Fitting a nanobody to a molybdopterin-dependent oxidoreductase-like protein

This site offers a binder few large hydrophobic side chains to grip. The target, a molybdopterin-dependent oxidoreductase-like protein from Antricoccus suffuscus, presents a helical stretch of alanine, glutamine and serine beside proline-containing loops and a strand bearing an arginine. A binder has to cover small nonpolar patches while accommodating the polar groups between them. All structures and outcomes here come from a computer model's assessment of the interface, and none is measured.

The target sequence, which may be one domain of the protein, is: MYGAWQPGVTFALGELDPNFGNNPAVLTTVAGHLALVVPADTTILRDVWDVRRIDVSVSAAQPVTAAPGSLVVDNGSRTATLSAQQLASLPQQSQQVAFSAGGAPETHTEAGPTLRDVLSAAGLWPLSTTSVTAVGSDGYAAAVTPAEATLGGRPLLISLREDGQPLAQPRLITKGDIKGGRYVSNTVVLDVATKPLF

The starting nanobody is: QVQLVESGGGLVQAGGSLRLSCAASGFTSDKPVTHWYRQAPGKEREWVAAINWDLGSIHYADSVKGRFTISRDNAKNTVYLQMNSLKPEDTAVYYCNVYEFVDEPYFDEYWGQGTQVTVSS

Backbone model:
């Protein structure tokens, strides 16, 4: 999303789609101008006033074969692999989450490192990171942005445990999403999109 | 059977130091990951520090970096948390937690009973 007054802001499509993840980003009119607002954020820093252009990009990332419980972090020029033991050594958070996946809401306790700490451990500091696509072992994928956690105040979690039980592979957790579409099971790859270096 | 016993808590004035110990027994794996957590009254449990016994990596919460040091003594199967420059905000029950990787990526989780740290102003 690009507005007249600010640099472009990147959103994951799942924030807009009420049938997928839906962290409601809303197109509206403010003083006669098109705006994108995110009422669920704790700040206004992701709001885009006077939207004039929307660029759409799609990750081409594919699942990879790696050691069980490991997570591959790839930004196109550099790849790092974090083992299950390395992930368990990062700062651990616990979140109670609830979401609907086409039926009654499911409630779970998820525990593991934040996405930020995973990226940092992989050596991929996010100053230039615009989005991250989590890719499951079956090819299912969903995108998130570091801005959801930093500017939006909604920490993103790479869960290693669900309801007290270790997971065979990490799960992406997007607390506050109404639908479960961005809760990527059996995540094997984080595909990191960055701005060009110049 | 796995047992974790914390010790070393107590009452200390602000600016003081304490050293917590987590003595472990009964593990069958050589790849444990030890964490320290703390929980103040009425608050959620907060992660403090971790040490990976196999890889040697160490991590700290931002709130304790530069003040706390996690270490291990392999001969005693003990992990230590040296807490310096203590603040009243550090007042909590401190818990030792161990992940034992027996069949990776699966791990068993163990908790100690906790040790109280009280920092007076």
């Amino acid at each position: 999303m690009y507005g007249a007054w600010q640099p472009g802001v990147t959103f994951a499509l799942g924030e807009l789609d009420p049938n997928f993840g839906n962290n409601p980003a809303v197109l509206t009119t403010v003083a006669g101008h098109l705006a994108l607002v995110v009422p669920a954020d704790t700040t206004i820093l992701r709001d885009v006033w006077d939207v004039r252009r929307i660029d759409v990009s799609v990750s081409a990332a594919q699942p990879v074969t790696a050691a069980p419980g490991s997570l591959v972090v790839d930004n196109g020029s550099r790849t790092a692999t974090l083992s299950a033991q390395q992930l368990a050594s990062l700062p651990q958070q616990s979140q109670q989450v609830a979401f609907s996946a086409g039926g009654a809401p499911e409630t779970h306790t998820e525990a593991g490192p934040t996405l930020r700490d995973v990226l940092s451990a992989a050596g991929l500091w996010p100053l230039s990171t615009t989005s991250v696509t989590a890719v499951g072992s079956d090819g299912y994928a969903a995108a998130v942005t570091p801005a959801e956690a930093t500017l939006g105040g909604r920490p993103l979690l790479i869960s290693l445990r669900e309801d007290g039980q270790p997971l065979a592979q990490p799960r992406l957790i997007t607390k506050g999403d109404i639908k479960g579409g961005r809760y990527v099971s059996n995540t094997v790859v984080l595909d990191v999109a960055t701005k060009p270096l110049f | 059977q796995v047992q974790l016993v914390e010790s070393g808590g107590g009452l200390v004035q602000a600016g003081g130091s304490l050293r917590l110990s987590c003595a472990a027994s009964g593990f069958t794996s050589d790849k444990p990951v030890t964490h320290w957590y703390r929980q103040a009254p009425g608050k959620e449990r907060e992660w403090v520090a971790a040490i990976n016994w196999d890889l040697g990596s160490i991590h700290y919460a931002d709130s304790v970096k530069g003040r706390f040091t996690i270490s291990r003594d392999n001969a005693k199967n003990t992990v230590y948390l040296q807490m310096n420059s203590l603040k009243p905000e550090d007042t909590a029950v401190y818990y030792c937690n161990v992940y034992e990787f027996v069949d990776e990526p699966y791990f068993d989780e163990y908790w100690g009973q906790g040790t109280q740290v009280t920092v007076s102003s």

Residues are numbered sequentially along each chain, without an antibody numbering scheme. At the start, the binder's CDR1 and CDR2 lie against the target helix around Q85 and S89, and its CDR3 reaches from that helix to target R161, P166 and A168. Each round edits the baseline, the best design so far, and is compared with it.

The first round combines S57E in CDR2 with F107W in CDR3. Binder S57 only grazes target S89, while F107 rests on target R161 and P166. The pair ranks far worse and is dropped. The model cannot place the variant with confidence, and the loss cannot be assigned to either the added charge or the larger ring.

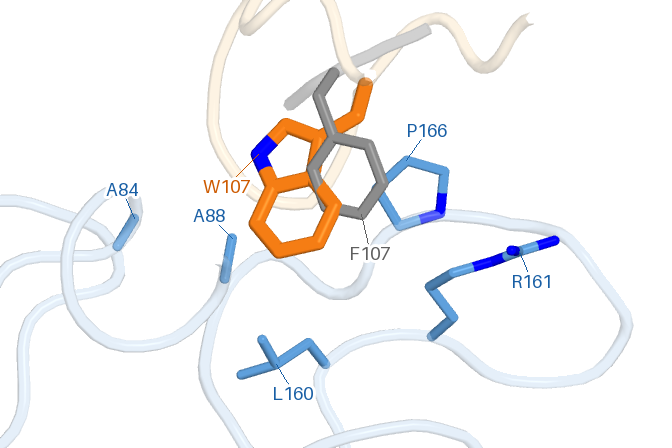
F107W laid onto the earlier design's pose near target A88, L160, R161 and P166, with the old side chain gray, the new one orange and target residues blue. Each close-up shows one of several predicted models, with close polar atoms joined by dashes; the discussion ignores those that don't recur across predictions.

Round two tries Y106L, replacing a CDR3 tyrosine that lies against target A168. The ranking is essentially unchanged, so the baseline stays. Leucine makes only light contact with target P166 and A168, which suggests that neither the aromatic ring nor its hydroxyl is essential here.

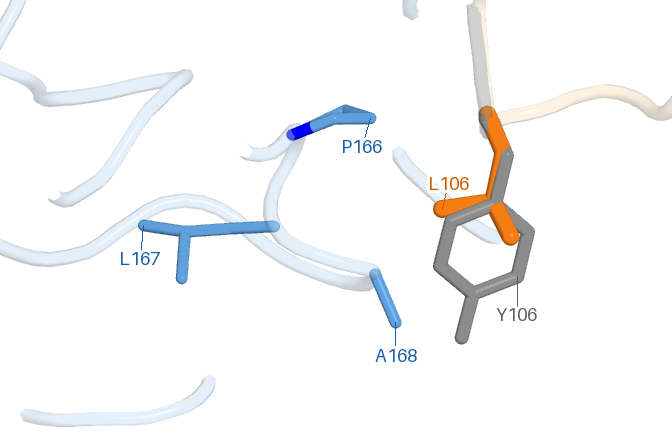
Y106L beside target P166, L167 and A168.

Round three makes N52Y in CDR2, where the asparagine hydrogen-bonds to target Q85 and S89 and also packs against Q85. By the model, this variant is less likely to bind, and it is set aside. No reliable pose emerges. A bulky ring probably cannot reproduce the bonds that a short amide makes so close to the helix.

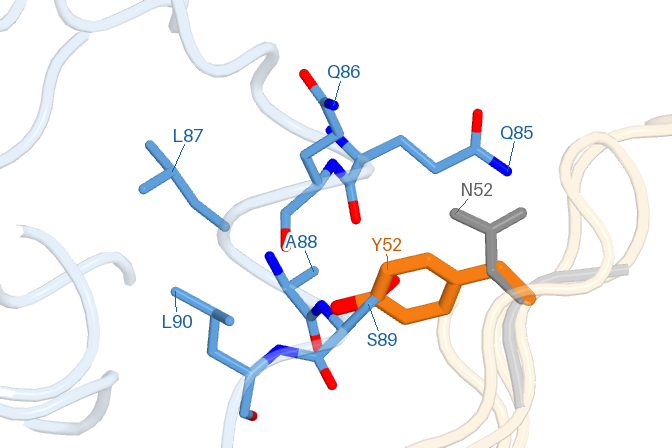
N52Y laid onto the earlier design's pose, beside target residues Q85 through L90.

In round four, F107K puts lysine in place of the ring that covers target R161 and P166. It ranks far worse, and phenylalanine stays. The pose is again uncertain. Lysine gives up a flat nonpolar face and brings a positive charge near the target's arginine, and either could contribute.

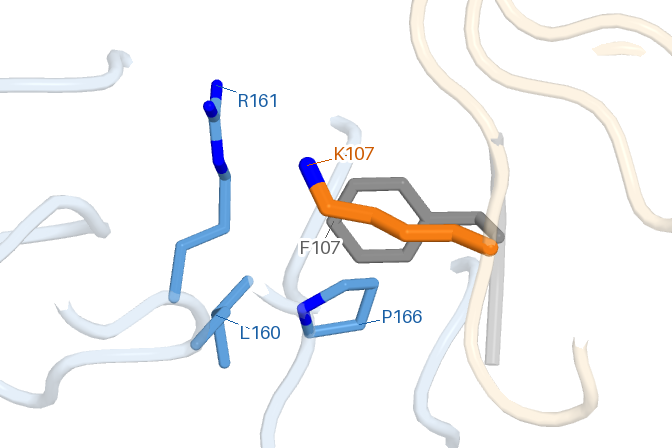
F107K laid onto the earlier design's pose, near target L160, R161 and P166.

Round five turns to CDR1 with P32Y, at a proline that just brushes target Q85. The design ranks better and becomes the baseline. The tyrosine itself has no consistent contact with the target. Elsewhere, binder W53 now packs against target Q85, while binder K31 loses its backbone hydrogen bond to Q85, and binder L55 and F101 lose their packing on target Q86 and Q85 respectively. Replacing proline may let the loops settle differently, but the contacts alone do not explain the gain.

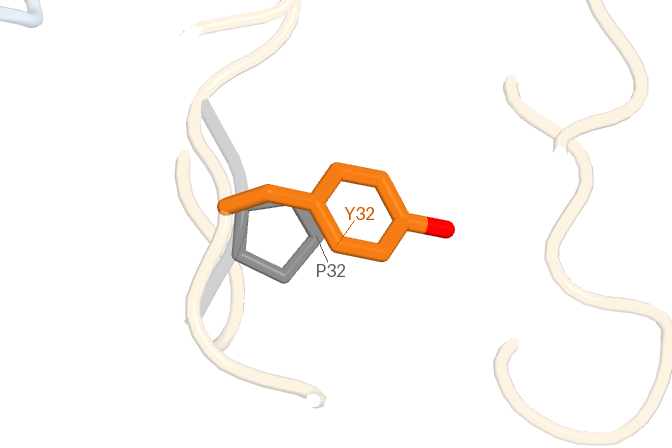
P32Y, with no target residue close enough to be drawn.

Round six is H59W, at a CDR2 histidine lying against target S89 and L90. The model rates it less likely to bind, and histidine is retained. Tryptophan keeps S89 and reaches target A121 but leaves L90, while binder F101 regains target Q85. The larger ring seems to sit less well at the end of the helix, despite those added contacts.

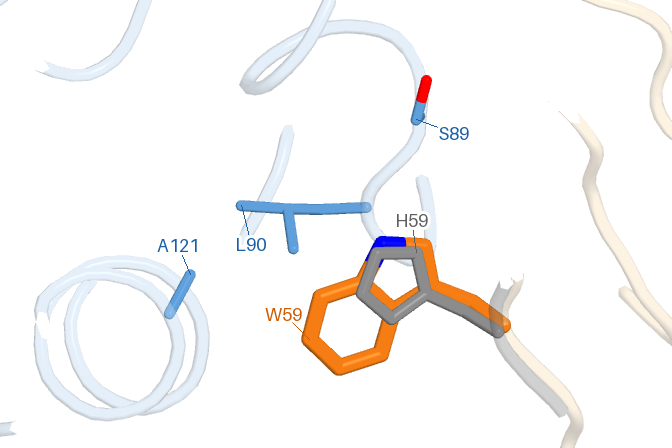
H59W with target S89, L90 and A121.

Round seven tests V33L in CDR1, where valine now sits on target A88 and S89. The edit ranks worse and is discarded. Leucine touches the same residues, but binder F101 loses its contact with A88. The longer side chain plausibly crowds a neighbor off the helix without adding anything itself.

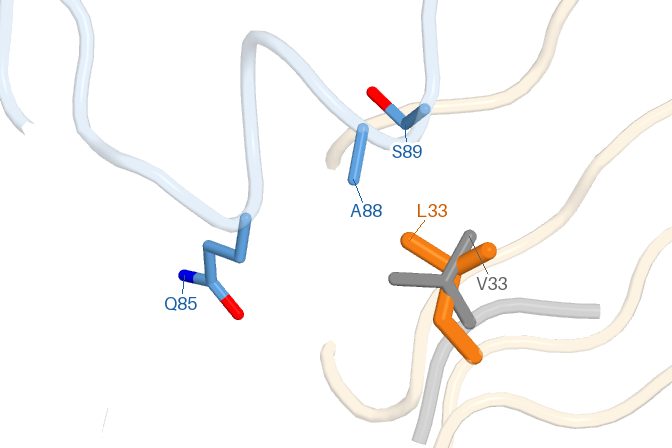
V33L against target Q85, A88 and S89.

In round eight, Y99F removes the hydroxyl from a CDR3 ring that contacts target A88 and Q92. The result is more likely to bind, by the model, and F99 joins Y32 in the baseline. Phenylalanine keeps both contacts and adds packing against target R161. The hydroxyl may have been poorly accommodated, so that its removal lets the ring settle between the helix and the arginine.

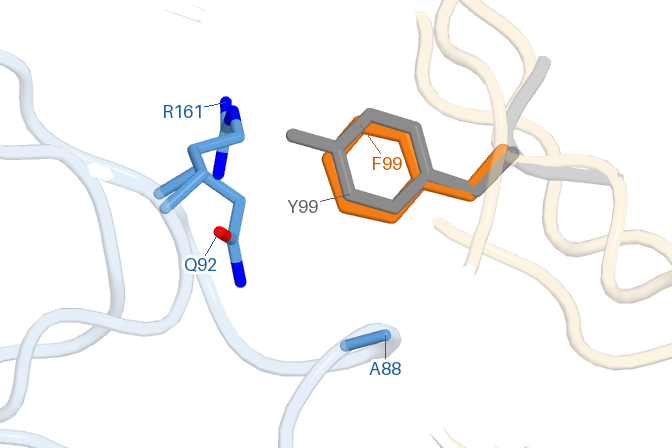
Y99F among target A88, Q92 and R161.

Round nine follows with F99S, at the ring now touching target A88, Q92 and R161. The ranking falls sharply, and F99 remains. With no trustworthy pose, the reason has to be inferred from the series. Serine is probably too small and polar to fill a space that tyrosine occupies and phenylalanine suits better.

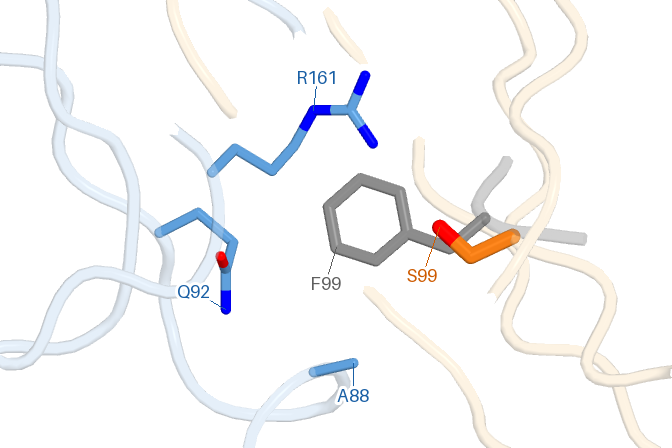
F99S with target A88, Q92 and R161.

Round ten makes V102I, at a CDR3 position with no lasting target contact. It ranks about level with the baseline and is not carried forward. Isoleucine also stays clear of the target, so its extra carbon apparently has little to act on.

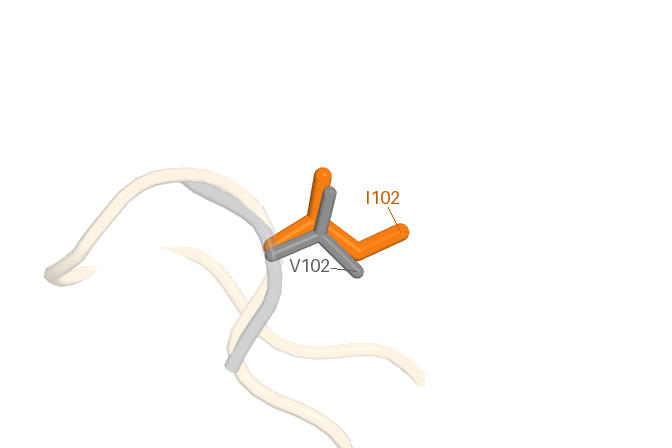
V102I, with no target residue near enough to appear.

Round eleven tries H59R, where the histidine currently packs against target S89. By the model, the variant is much less likely to bind, and it is rejected. Its placement is unresolved, so there is no evidence of a salt bridge to nearby target D117. Together with the tryptophan result, this suggests that the position prefers a compact side chain to a longer or bulkier one.

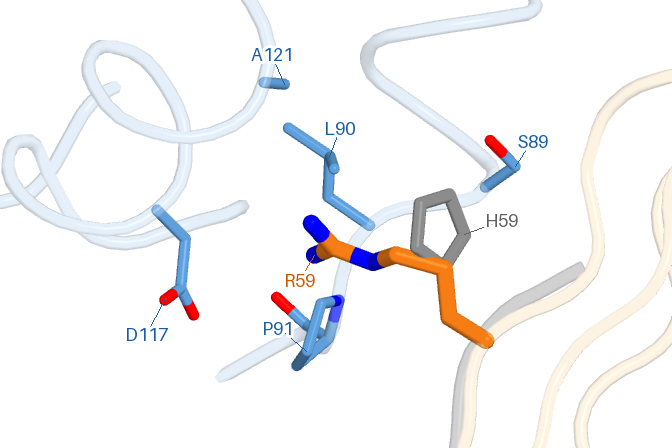
H59R laid onto the earlier design's pose, near target S89, L90, P91, D117 and A121.

Round twelve applies F107W alone, at a phenylalanine that now contacts target L160, R161 and P166. It ranks far worse, leaving the baseline intact. Tryptophan holds R161 and P166 but loses L160, and binder E109 no longer packs against R161. The wider ring appears to disturb the fit around the arginine. With lysine also ranking poorly, the position seems to need both phenylalanine's size and its nonpolar face. This edit could account for the first round's loss, though S57E remains untested alone.

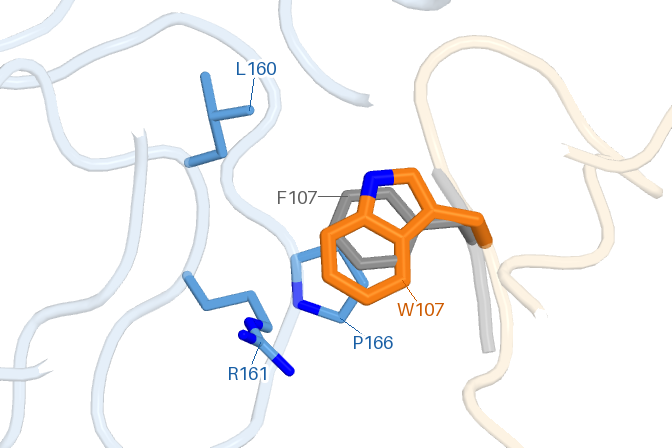
F107W with target L160, R161 and P166.

In round thirteen, F101Y adds a hydroxyl to the CDR3 ring lying across target A84, Q85 and A88. The model finds it far less likely to bind, and F101 is kept. Tyrosine only skims the two alanines. Binder W47 and A50 gain contacts with target Q92 and S89 respectively, but binder H35 loses its packing on S89, F99 on Q92 and F107 on target L160. Alanine side chains offer a hydroxyl no partner, and making room for it may shift the whole interface.

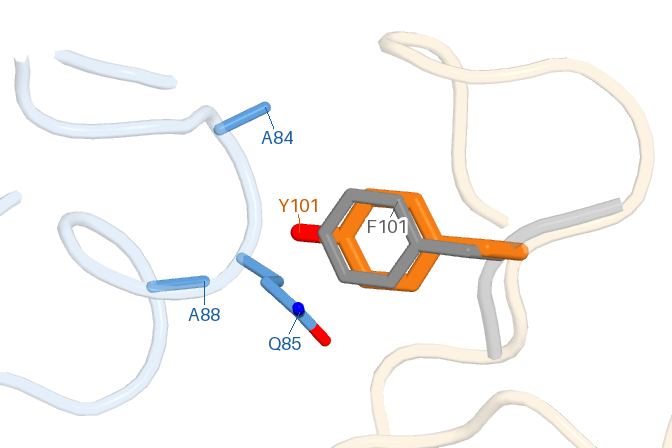
F101Y over target A84, Q85 and A88.

Round fourteen pairs N52D with Y106L. In this baseline, binder N52 has only slight contact with target Q85 and S89, and Y106 packs against target P166 and A168. The combination ranks better, and both edits are carried forward. Aspartate hydrogen-bonds to Q85, while leucine preserves both of the tyrosine's contacts. A short carboxylate is well suited to accepting a bond from a glutamine amide, and Y106L made little difference earlier. That result came from a different baseline, however, and N52D is not tested alone, so the gain belongs to the pair.

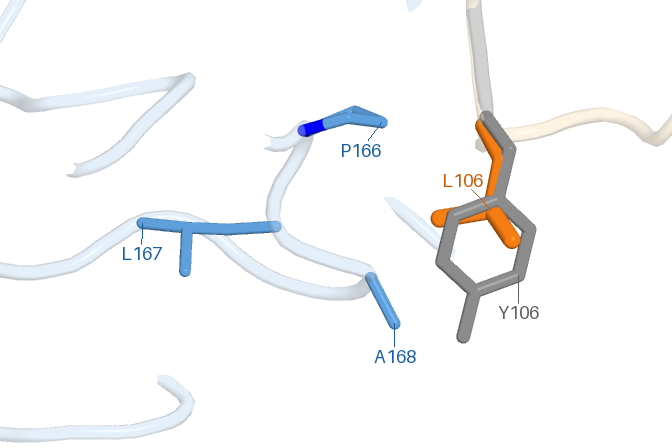
Y106L, one edit of the pair, beside target P166, L167 and A168.

Round fifteen shortens the side chain resting on target P166 and A168 with L106V. This ranks worse, so leucine stays. Valine loses A168 and scarcely reaches P166. The position seems to need enough length to meet the loop, which both leucine and tyrosine supply.

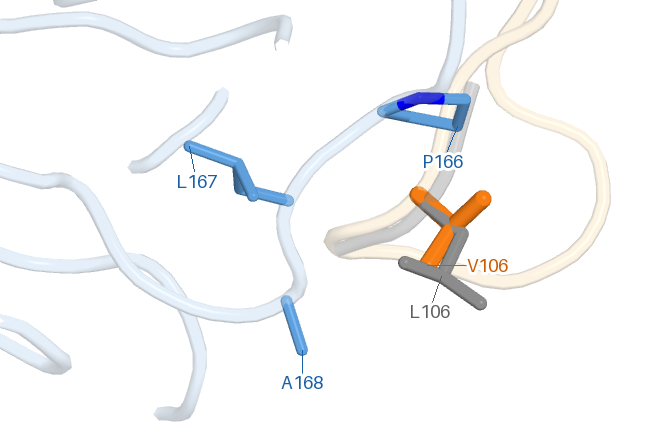
L106V beside target P166, L167 and A168.

The best design overall comes from round fourteen and carries P32Y/N52D/Y99F/Y106L. It ranks far better than the start, and its predicted interface is confident.

Its sequence is: QVQLVESGGGLVQAGGSLRLSCAASGFTSDKYVTHWYRQAPGKEREWVAAIDWDLGSIHYADSVKGRFTISRDNAKNTVYLQMNSLKPEDTAVYYCNVFEFVDEPLFDEYWGQGTQVTVSS

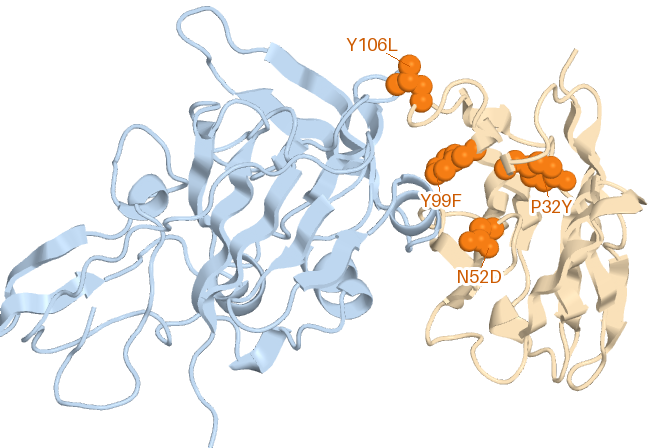
The whole final complex, with the target pale blue, the binder pale orange and the side chains that differ from the start shown as orange spheres.

For this target, the predictions favor closely fitted phenylalanines at three CDR3 positions. Binder F99 spans target A88, Q92 and R161, F101 covers target A84 and A88, and F107 meets target L160, R161 and P166. Beside them, binder E109 forms a salt bridge with R161. Position 106 needs leucine's reach toward target P166 and A168 but no aromatic ring, and binder P105 lies against target P68, G69 and A168. P105 and E109 are never varied, so their role rests on modelled contacts alone.

Along the helix, the predictions favor compact side chains: binder V33 on target S89, H59 on target S89 and L90, and a short polar residue at binder position 52, where aspartate bonds to target Q85. The unedited binder residues W53 and D54 also engage Q85, while H35 bonds to the backbone of target A88 and W47 rests on target P91. Tyrosine is preferred to proline at binder position 32, apparently indirectly. The changes the model argues against are extra bulk at binder positions 33, 52, 59 and 107, a long positive side chain at 59 or 107, a ring hydroxyl at 99 or 101, and a side chain too short to make contact at 99 or 106.